# Side-chain replacements in a nanobody against a J domain-containing protein

The target is a J domain-containing protein from Vibrionaceae, and the sequence shown may be only part of it. The binder is a 119-residue nanobody. All structures and binding effects here are computed rather than measured.

Target: MRSSSRRRNQYKFHILRKESSYIAIYDNEDVNVILDDLEEQGYLYLDYIRAKNSVLAVDKWQQVQKEEVARLHHKNRELQETIDALEKEIEQLEKNSRSNTSGSRTRGLNDLSPYSIIGVPEGCDDLQLIKKNHKRLSHIYHADKLQGAVSSDEMMKLINGAYELLTKK

Starting binder: EVQLVESGGGVVQPGGSLRLSCAASGSNIFPLLSAWYRQAPGKQRELVALILSSGKINSADSVKGRFTISRVNAKDTVYLQMNSLRPEDTALYYCYMYLIPNGDSGDYWGQGTLVTVSS

The predicted pose of the binder on its target:
């Protein structure tokens, strides 16, 4: 069973800093005059926080900042690990592309294989699937032309060219 | 604990002068706003003068040119120099400070010092 009266002694404090010094200003009727005066003296307003007193307000605010810095460092490390993994995946895909380049011009968006452009597995000979995917892509890029100014004519040329290559013979 | 100790009140004839002082007790006191208020019998408490930590001063129109608030930067003491006193200045004068004693900010009021201007 907890007494609610302990929590009623939390007050709002405004946190300011000048150089390496922090102060906490209790929120009262005069606070705006005091804050304006401190700002003119070079104090930077940082935030407000609730605490039992001004000493604990500064300590609490500093602890929150320390935890946020640690969280950001941890996220930065996770992002770097993700970047490293993606770079390895890209390197492997480039090695695979080199081993397939003798009969294919797959480089960048405009250099994708006809199979990749149509969205079928490499070497696919299922003409119905090829035709079905061509129709889907044609509808998608036609709708894009109606909704925005993109290079839909260039995408339609790629799609139609890939379709011709996959369906010859 | 912080206490504000006022002194300098008393009885004076019209046209006379008094100097009120208010000292804050404690260590590591940082005054952000110091002020004198007054309350005459049957009237509401009113601001007389204030001084901010920057040194900016504001005074009530009724005392402008006659009363001067000041503070000694090395001491936690604020003064009110009262010149050309009039019977209508008769009131209980209160010291008020917003200060940070030992890192903890707060509002502090003195008990008041009586000023009587009587012929």
């Amino acid at each position: 069973m907890r007494s609610s009266s302990r929590r009623r002694n939390q007050y709002k404090f405004h946190i300011l800093r000048k150089e390496s010094s922090y102060i906490a200003i209790y929120d009262n009727e005069d606070v705006n005059v005091i804050l304006d005066d401190l700002e003119e003296q070079g104090y930077l307003y940082l935030d407000y926080i609730r605490a039992k007193n001004s000493v604990l307000a500064v300590d609490k605010w500093q602890q929150v900042q320390k935890e946020e810095v640690a969280r950001l460092h941890h996220k930065n490390r996770e992002l770097q690990e993700t970047i490293d993994a993606l770079e390895k995946e890209i390197e492997q895909l480039e090695k695979n592309s080199r081993s397939n380049t003798s009969g294919s011009r797959t480089r960048g968006l405009n250099d994708l294989s006809p199979y990749s452009i149509i969205g079928v597995p490499e070497g696919c000979d299922d003409l119905q699937l090829i035709k079905k995917n061509h129709k889907r892509l044609s509808h998608i890029y036609h709708a894009d032309k109606l909704q925005g100014a993109v290079s839909s004519d260039e995408m339609m040329k790629l799609i139609n060219g890939a379709y011709e290559l996959l369906t010859k013979k | 604990e912080v206490q504000l100790v006022e002194s300098g009140g008393g009885v004076v004839q019209p046209g006379g002068s008094l100097r009120l002082s208010c000292a804050a007790s404690g260590s590591n006191i940082f005054p952000l706003l110091s002020a004198w208020y007054r309350q005459a019998p049957g009237k509401q408490r009113e601001l007389v003068a204030l001084i901010l930590s920057s040194g900016k001063i504001n005074s009530a129109d009724s005392v402008k040119g006659r009363f001067t608030i000041s503070r000694v930067n090395a001491k936690d003491t604020v003064y009110l120099q009262m010149n050309s006193l009039r019977p209508e200045d008769t009131a209980l004068y209160y010291c008020y400070m917003y200060l940070i004693p030992n890192g903890d900010s707060g509002d502090y009021w003195g008990q008041g010092t009586l000023v009587t201007v009587s012929s």

The site spans a helix and neighbouring strands. The binder's CDR1 and CDR2 loops lie against the target helix running from Asp30 to Gln41, while CDR3 reaches the strand from Ile23 to Tyr26, along with Asn28 and Ser54. Numbering is sequential along each chain, with no antibody scheme. Each mutant is made from the running best, initially the starting binder, and compared with it.

## Y98W

Binder Tyr98, in CDR3, rests on target Ile25, Tyr26, Asn28 and Ile34 and hydrogen-bonds to the Tyr26 backbone. Against the running best, Y98W is predicted to bind worse and is dropped. No reliable pose emerges. Tryptophan's larger ring system may not fit this enclosed spot.

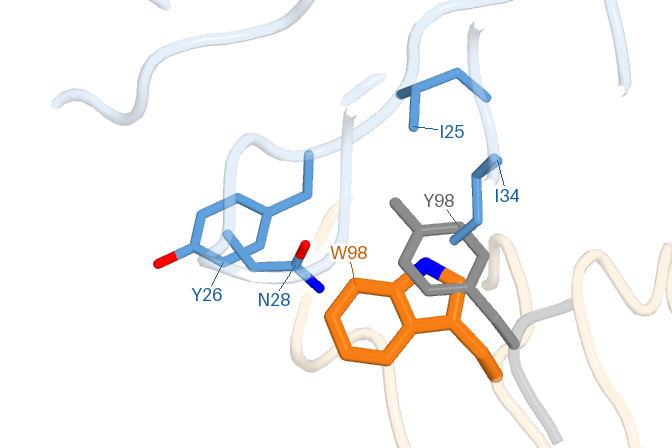
Y98W beside target Ile25, Tyr26, Asn28 and Ile34, with the old side chain gray, the new one orange and target residues blue. Each close-up shows one of several predicted models, with close polar atoms joined by dashes; a bond that most other predictions lack is treated as absent in the text.

## F30V

Binder Phe30, in CDR1, only grazes target Tyr43. The F30V mutant is classed as affinity-reducing in the prediction and is set aside. Its placement is uncertain. So faint a contact does not explain the loss; perhaps the ring supports the loop's shape.

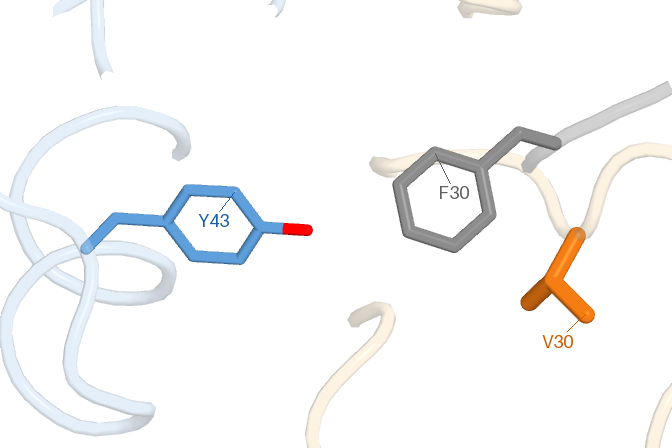
F30V, laid onto the earlier design's pose, near target Tyr43.

## L52Q

Binder Leu52, in CDR2, lies against target Val33 and Asp37. L52Q gives a far worse predicted binder, so leucine stays. The model cannot place the mutant with confidence. A polar amide probably covers Val33 poorly and brings no charge to complement Asp37.

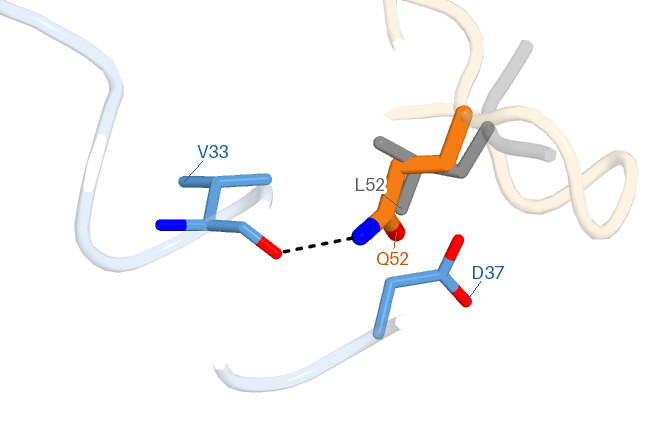
L52Q beside target Val33 and Asp37.

## L52R, Y98H and G106W

The binder is changed at Leu52, on target Val33 and Asp37; at Tyr98, between the target's strand and helix; and at Gly106, a CDR3 residue with no steady contact. What follows for predicted binding is enhancement, and this mutant becomes the running best.

Arg52 keeps leucine's partners, while the smaller His98 retains target Tyr26 and Ile34. Trp106 reaches target Tyr11, Phe13, Tyr26 and Asn53, and binder Tyr96 gains a hydrogen bond to target Asn28. Covering an aromatic patch is a plausible benefit, but this mutant alone cannot apportion the credit.

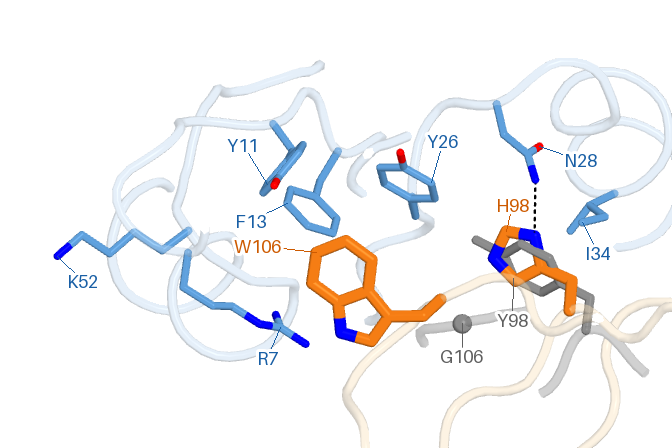
Y98H and G106W among target residues including Tyr11, Phe13, Tyr26 and Ile34.

## S34T

Binder Ser34, in CDR1, has no consistent contact with the target. Predicted binding for S34T is about equivalent to the running best, which stands. Threonine finds no steady partner either, so its extra methyl group apparently matters little.

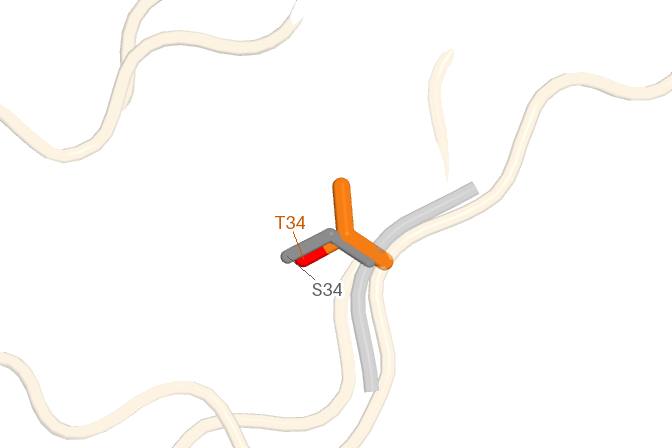
S34T, with no target residue close enough to draw.

## H98Y, W106G and D107Y

These replacements all fall in CDR3. Binder His98 touches target Tyr26 and Ile34, Trp106 covers the aromatic patch, and Asp107 lies on target Tyr26 and hydrogen-bonds to Asn28. The mutant is computed to be strongly affinity-reducing and is discarded. It has no dependable pose. Removing the tryptophan is a likely cause, though the replacements are confounded.

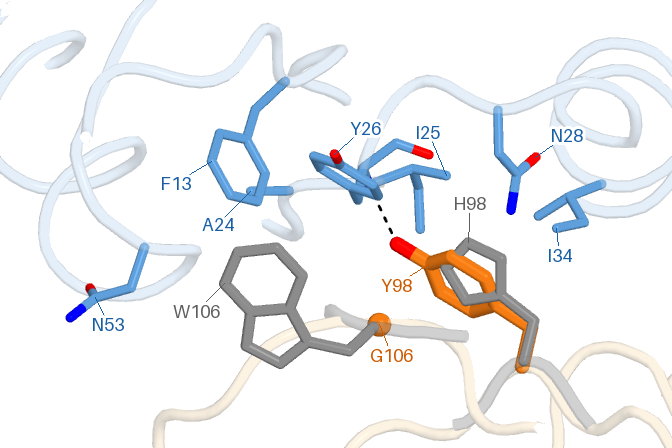
H98Y and W106G near target residues including Phe13, Ile25, Tyr26 and Ile34.

## W106G

Here only binder Trp106 is replaced, the residue spanning target Tyr11, Phe13, Tyr26 and Asn53. The model finds a far worse binder, and tryptophan is retained. Again the pose is unresolved. This isolates Trp106 as important in the running best, probably because its broad ring buries surface that glycine cannot reach.

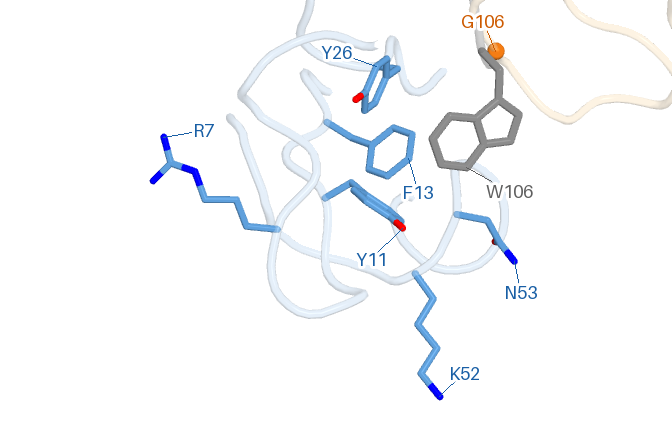
W106G near target residues including Tyr11, Phe13, Tyr26 and Asn53.

## S53L, G103M and D104M

Binder Ser53, in CDR2, hydrogen-bonds to target Asp37 and Gln41. In CDR3, the Gly103 backbone and Asp104 hydrogen-bond to target Ser54, and Asp104 also touches Asn53. Predicted binding suffers a large impairment, so the running best is unchanged.

Leu53 and Met103 keep their backbone bonds, but the side-chain bonds of Ser53 and Asp104 vanish, and binder Ser54 loses its bonds to target Asp37. A new salt bridge from binder Arg52 to Asp37 does not compensate. Hydrophobic side chains probably leave these polar target groups unsatisfied.

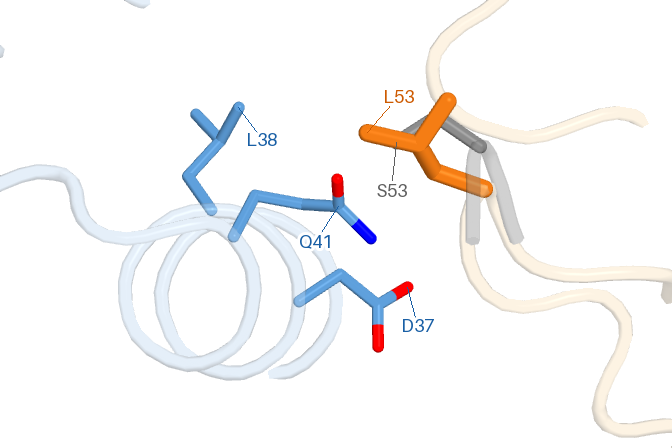
S53L beside target Asp37, Leu38 and Gln41.

## R52K

Binder Arg52 lies across target Val33 and Asp37. Compared with the running best, R52K is predicted to bind better and takes its place. Lysine touches the same residues, so the contacts do not explain the gain. Its slimmer chain may settle more easily on Val33 while keeping a positive charge near Asp37.

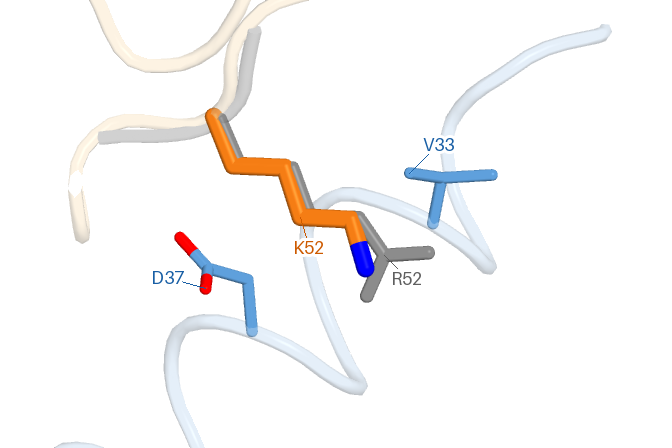
R52K beside target Val33 and Asp37.

## K56H

Binder Lys56, in CDR2, forms a salt bridge with target Glu40. K56H is classed as roughly affinity-neutral in the model and is not adopted. Histidine only brushes Glu40, and binder Leu32 loses contact with target Ile25. The bridge seems to contribute little, as is common for ion pairs exposed to water.

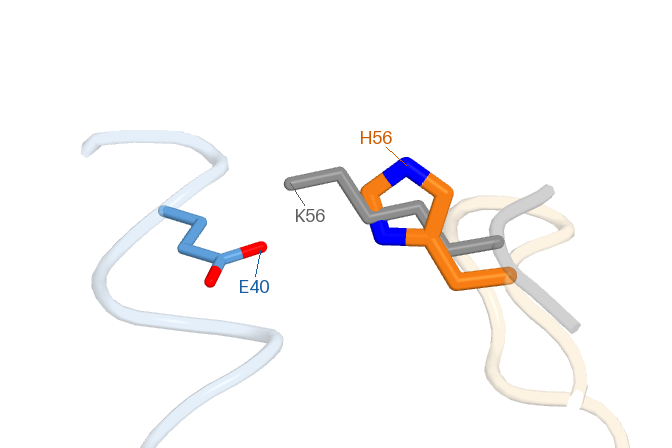
K56H beside target Glu40.

## S53F, I100L and S105N

Binder Ser53 bonds to target Asp37 and Gln41, while Ile100, in CDR3, now has no steady partner. Nearby Ser105 touches target Ile25 and hydrogen-bonds to the Tyr26 backbone and to Ser54. Together the replacements give a far worse predicted binder and are rejected.

Phe53 keeps only its backbone bond, and Leu100 reaches target Ile23. Asn105 holds no steady contact, and binder Gly103 and Asp104 lose their bonds to target Ser54. CDR3 appears to shift, although no single replacement can be blamed.

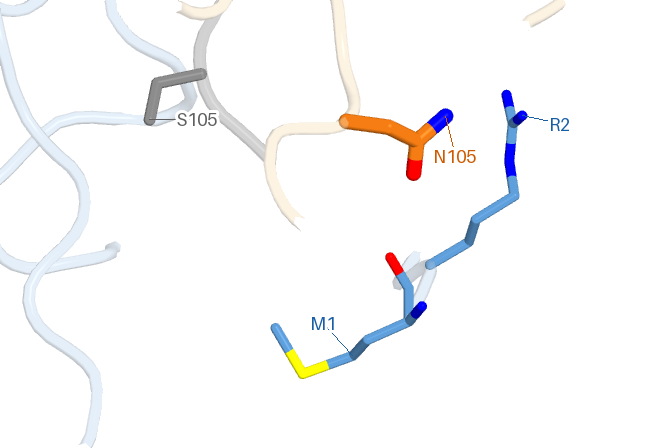
S105N, with the old binder laid onto the new pose, near target Met1 and Arg2.

## D104R

The binder is changed at Asp104, which touches target Asn53 and hydrogen-bonds to both backbone and side chain of Ser54. A large impairment of binding is predicted, so aspartate stays. Arginine merely skims target Asn53, Ser54 and Val55, and binder Trp106 loses target Phe13 and Asn53. A short hydrogen-bond acceptor probably anchors the loop in a way that a long, positive donor cannot.

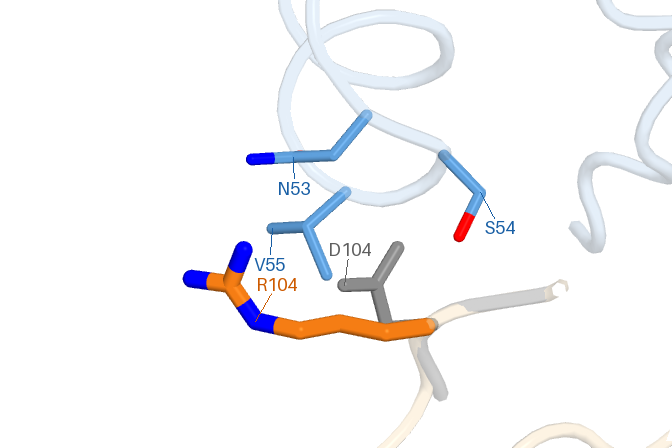
D104R beside target Asn53, Ser54 and Val55.

## S105E

Binder Ser105 sits against target Ile25, bonded to the Tyr26 backbone and to Ser54. Relative to the running best, S105E is computed to bind far worse and is dropped. No trustworthy pose is found. With asparagine also losing these contacts, the likely lesson is that only a small side chain fits against the strand.

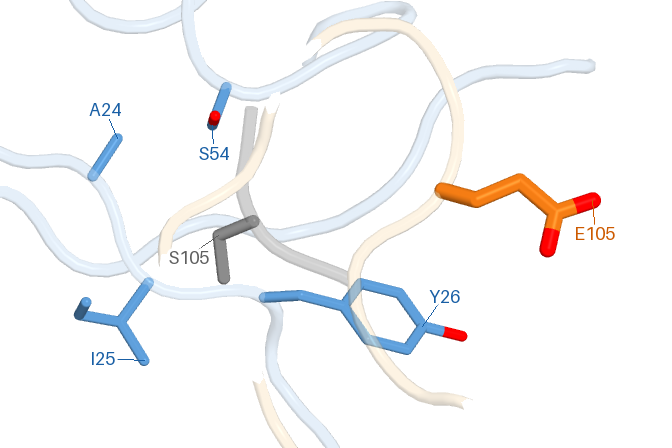
S105E, laid onto the earlier design's pose, near target Ala24, Ile25, Tyr26 and Ser54.

## K52M, W106F and D107H

Binder Lys52 rests on target Val33 and Asp37, Trp106 on the aromatic patch, and Asp107 on Tyr26, with a bond to Asn28. This mutant is predicted to be strongly affinity-reducing and is not carried forward.

Met52 and His107 preserve their predecessors' contacts. Phe106 touches target Arg6 and Tyr26 but gives up Tyr11, Phe13 and Asn53, and the backbone bonds of binder Ser53 and Gly103 disappear. The smaller ring and the lost charge at position 52 are both plausible causes.

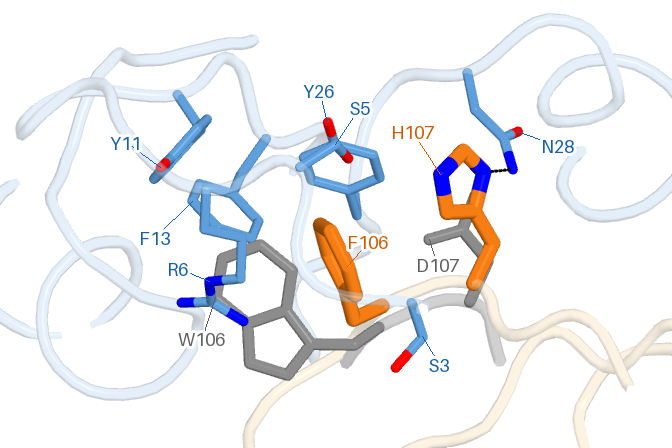
W106F and D107H near target residues including Arg6, Tyr11, Phe13, Tyr26 and Asn28.

## D107Y

Binder Asp107, which touches target Tyr26 and hydrogen-bonds to Asn28, is replaced on its own. D107Y yields a better predicted binder and becomes the running best.

Tyr107 trades the hydrogen bond for packing against target Ser4, Tyr26 and Asn28. Binder His98 gains a bond to target Asp30 as binder Tyr37 loses one, Leu32 gains target Leu38, and Trp106 leaves target Phe13. The ring's broader coverage probably helps. Its earlier appearance alongside H98Y and W106G shows how companion replacements can mask a useful one.

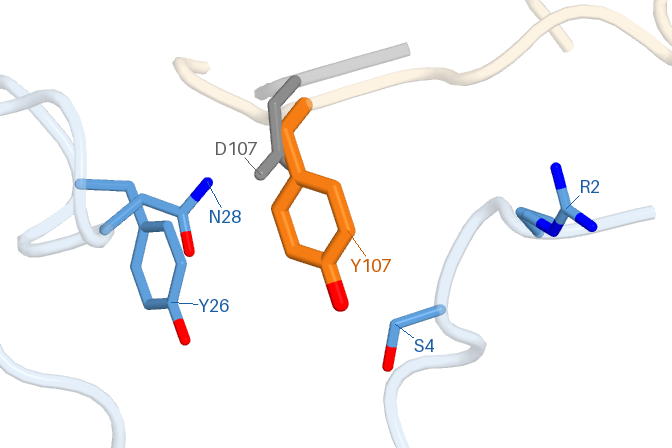
D107Y beside target Arg2, Ser4, Tyr26 and Asn28.

## L32F, G103L and D104S

Binder Leu32, in CDR1, nestles among target Ile25, Ile34 and Leu38, while Gly103 only grazes target Ser54 and Val55. Binder Asp104 now forms a salt bridge with target Arg6 and bonds to the Ser54 backbone. What follows for modelled binding is a large impairment, and the running best stands. The pose is undetermined. Crowding at position 32 or 103, or losing the acidic anchor, could each be responsible.

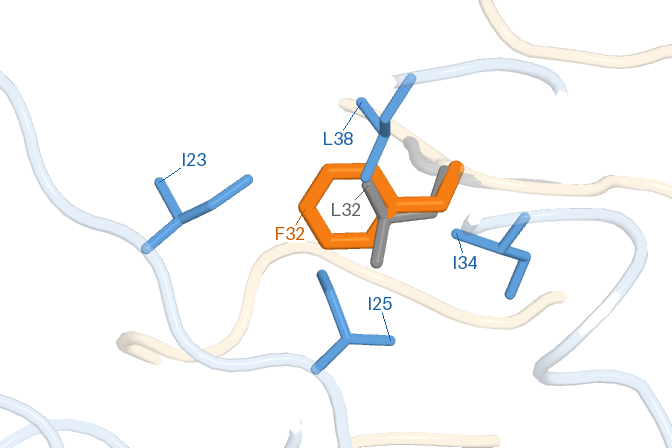
L32F among target Ile23, Ile25, Ile34 and Leu38.

## The resulting design

The overall best carries L52K, Y98H, G106W and D107Y. It is predicted to bind far better than the starting binder, with a confidently modelled interface.

Final binder: EVQLVESGGGVVQPGGSLRLSCAASGSNIFPLLSAWYRQAPGKQRELVALIKSSGKINSADSVKGRFTISRVNAKDTVYLQMNSLRPEDTALYYCYMHLIPNGDSWYYWGQGTLVTVSS

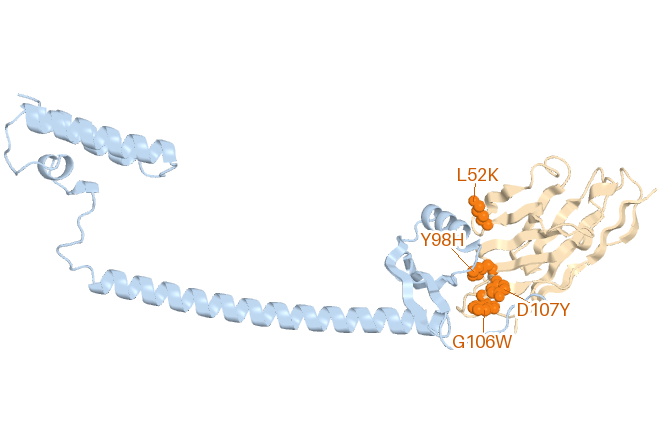
The final complex, with the target pale blue, the binder pale orange and side chains that differ from the start as orange spheres.

## What this target wants from a binder

In CDR3, the predictions favor aromatic rings at binder positions 106 and 107. Tryptophan covers target Tyr11 and Tyr26 and reaches Ser4 and Arg6, while tyrosine lies against Ser4, Tyr26 and Asn28. Just before them, the predictions favor a short acid at 104, facing target Arg6 and Ser54, and a small serine at 105. Histidine at 98 bonds to target Asp30, although its own contribution is never isolated.

Along the target helix, the favored design has lysine at 52 over Val33 and Asp37, serines at 53 and 54 bonding to Asp37, and leucines at 32 and 33 against Ile34 and its hydrophobic neighbours. Binder positions 34 and 56 tolerate the replacements tried.

The predictions argue against shrinking binder Trp106 or Phe30, enlarging Ser105, reversing the charge at 104, and placing tryptophan at 98 or glutamine at 52. Bulky hydrophobic residues at 53 also look unfavorable, though they appear only in combination with other replacements.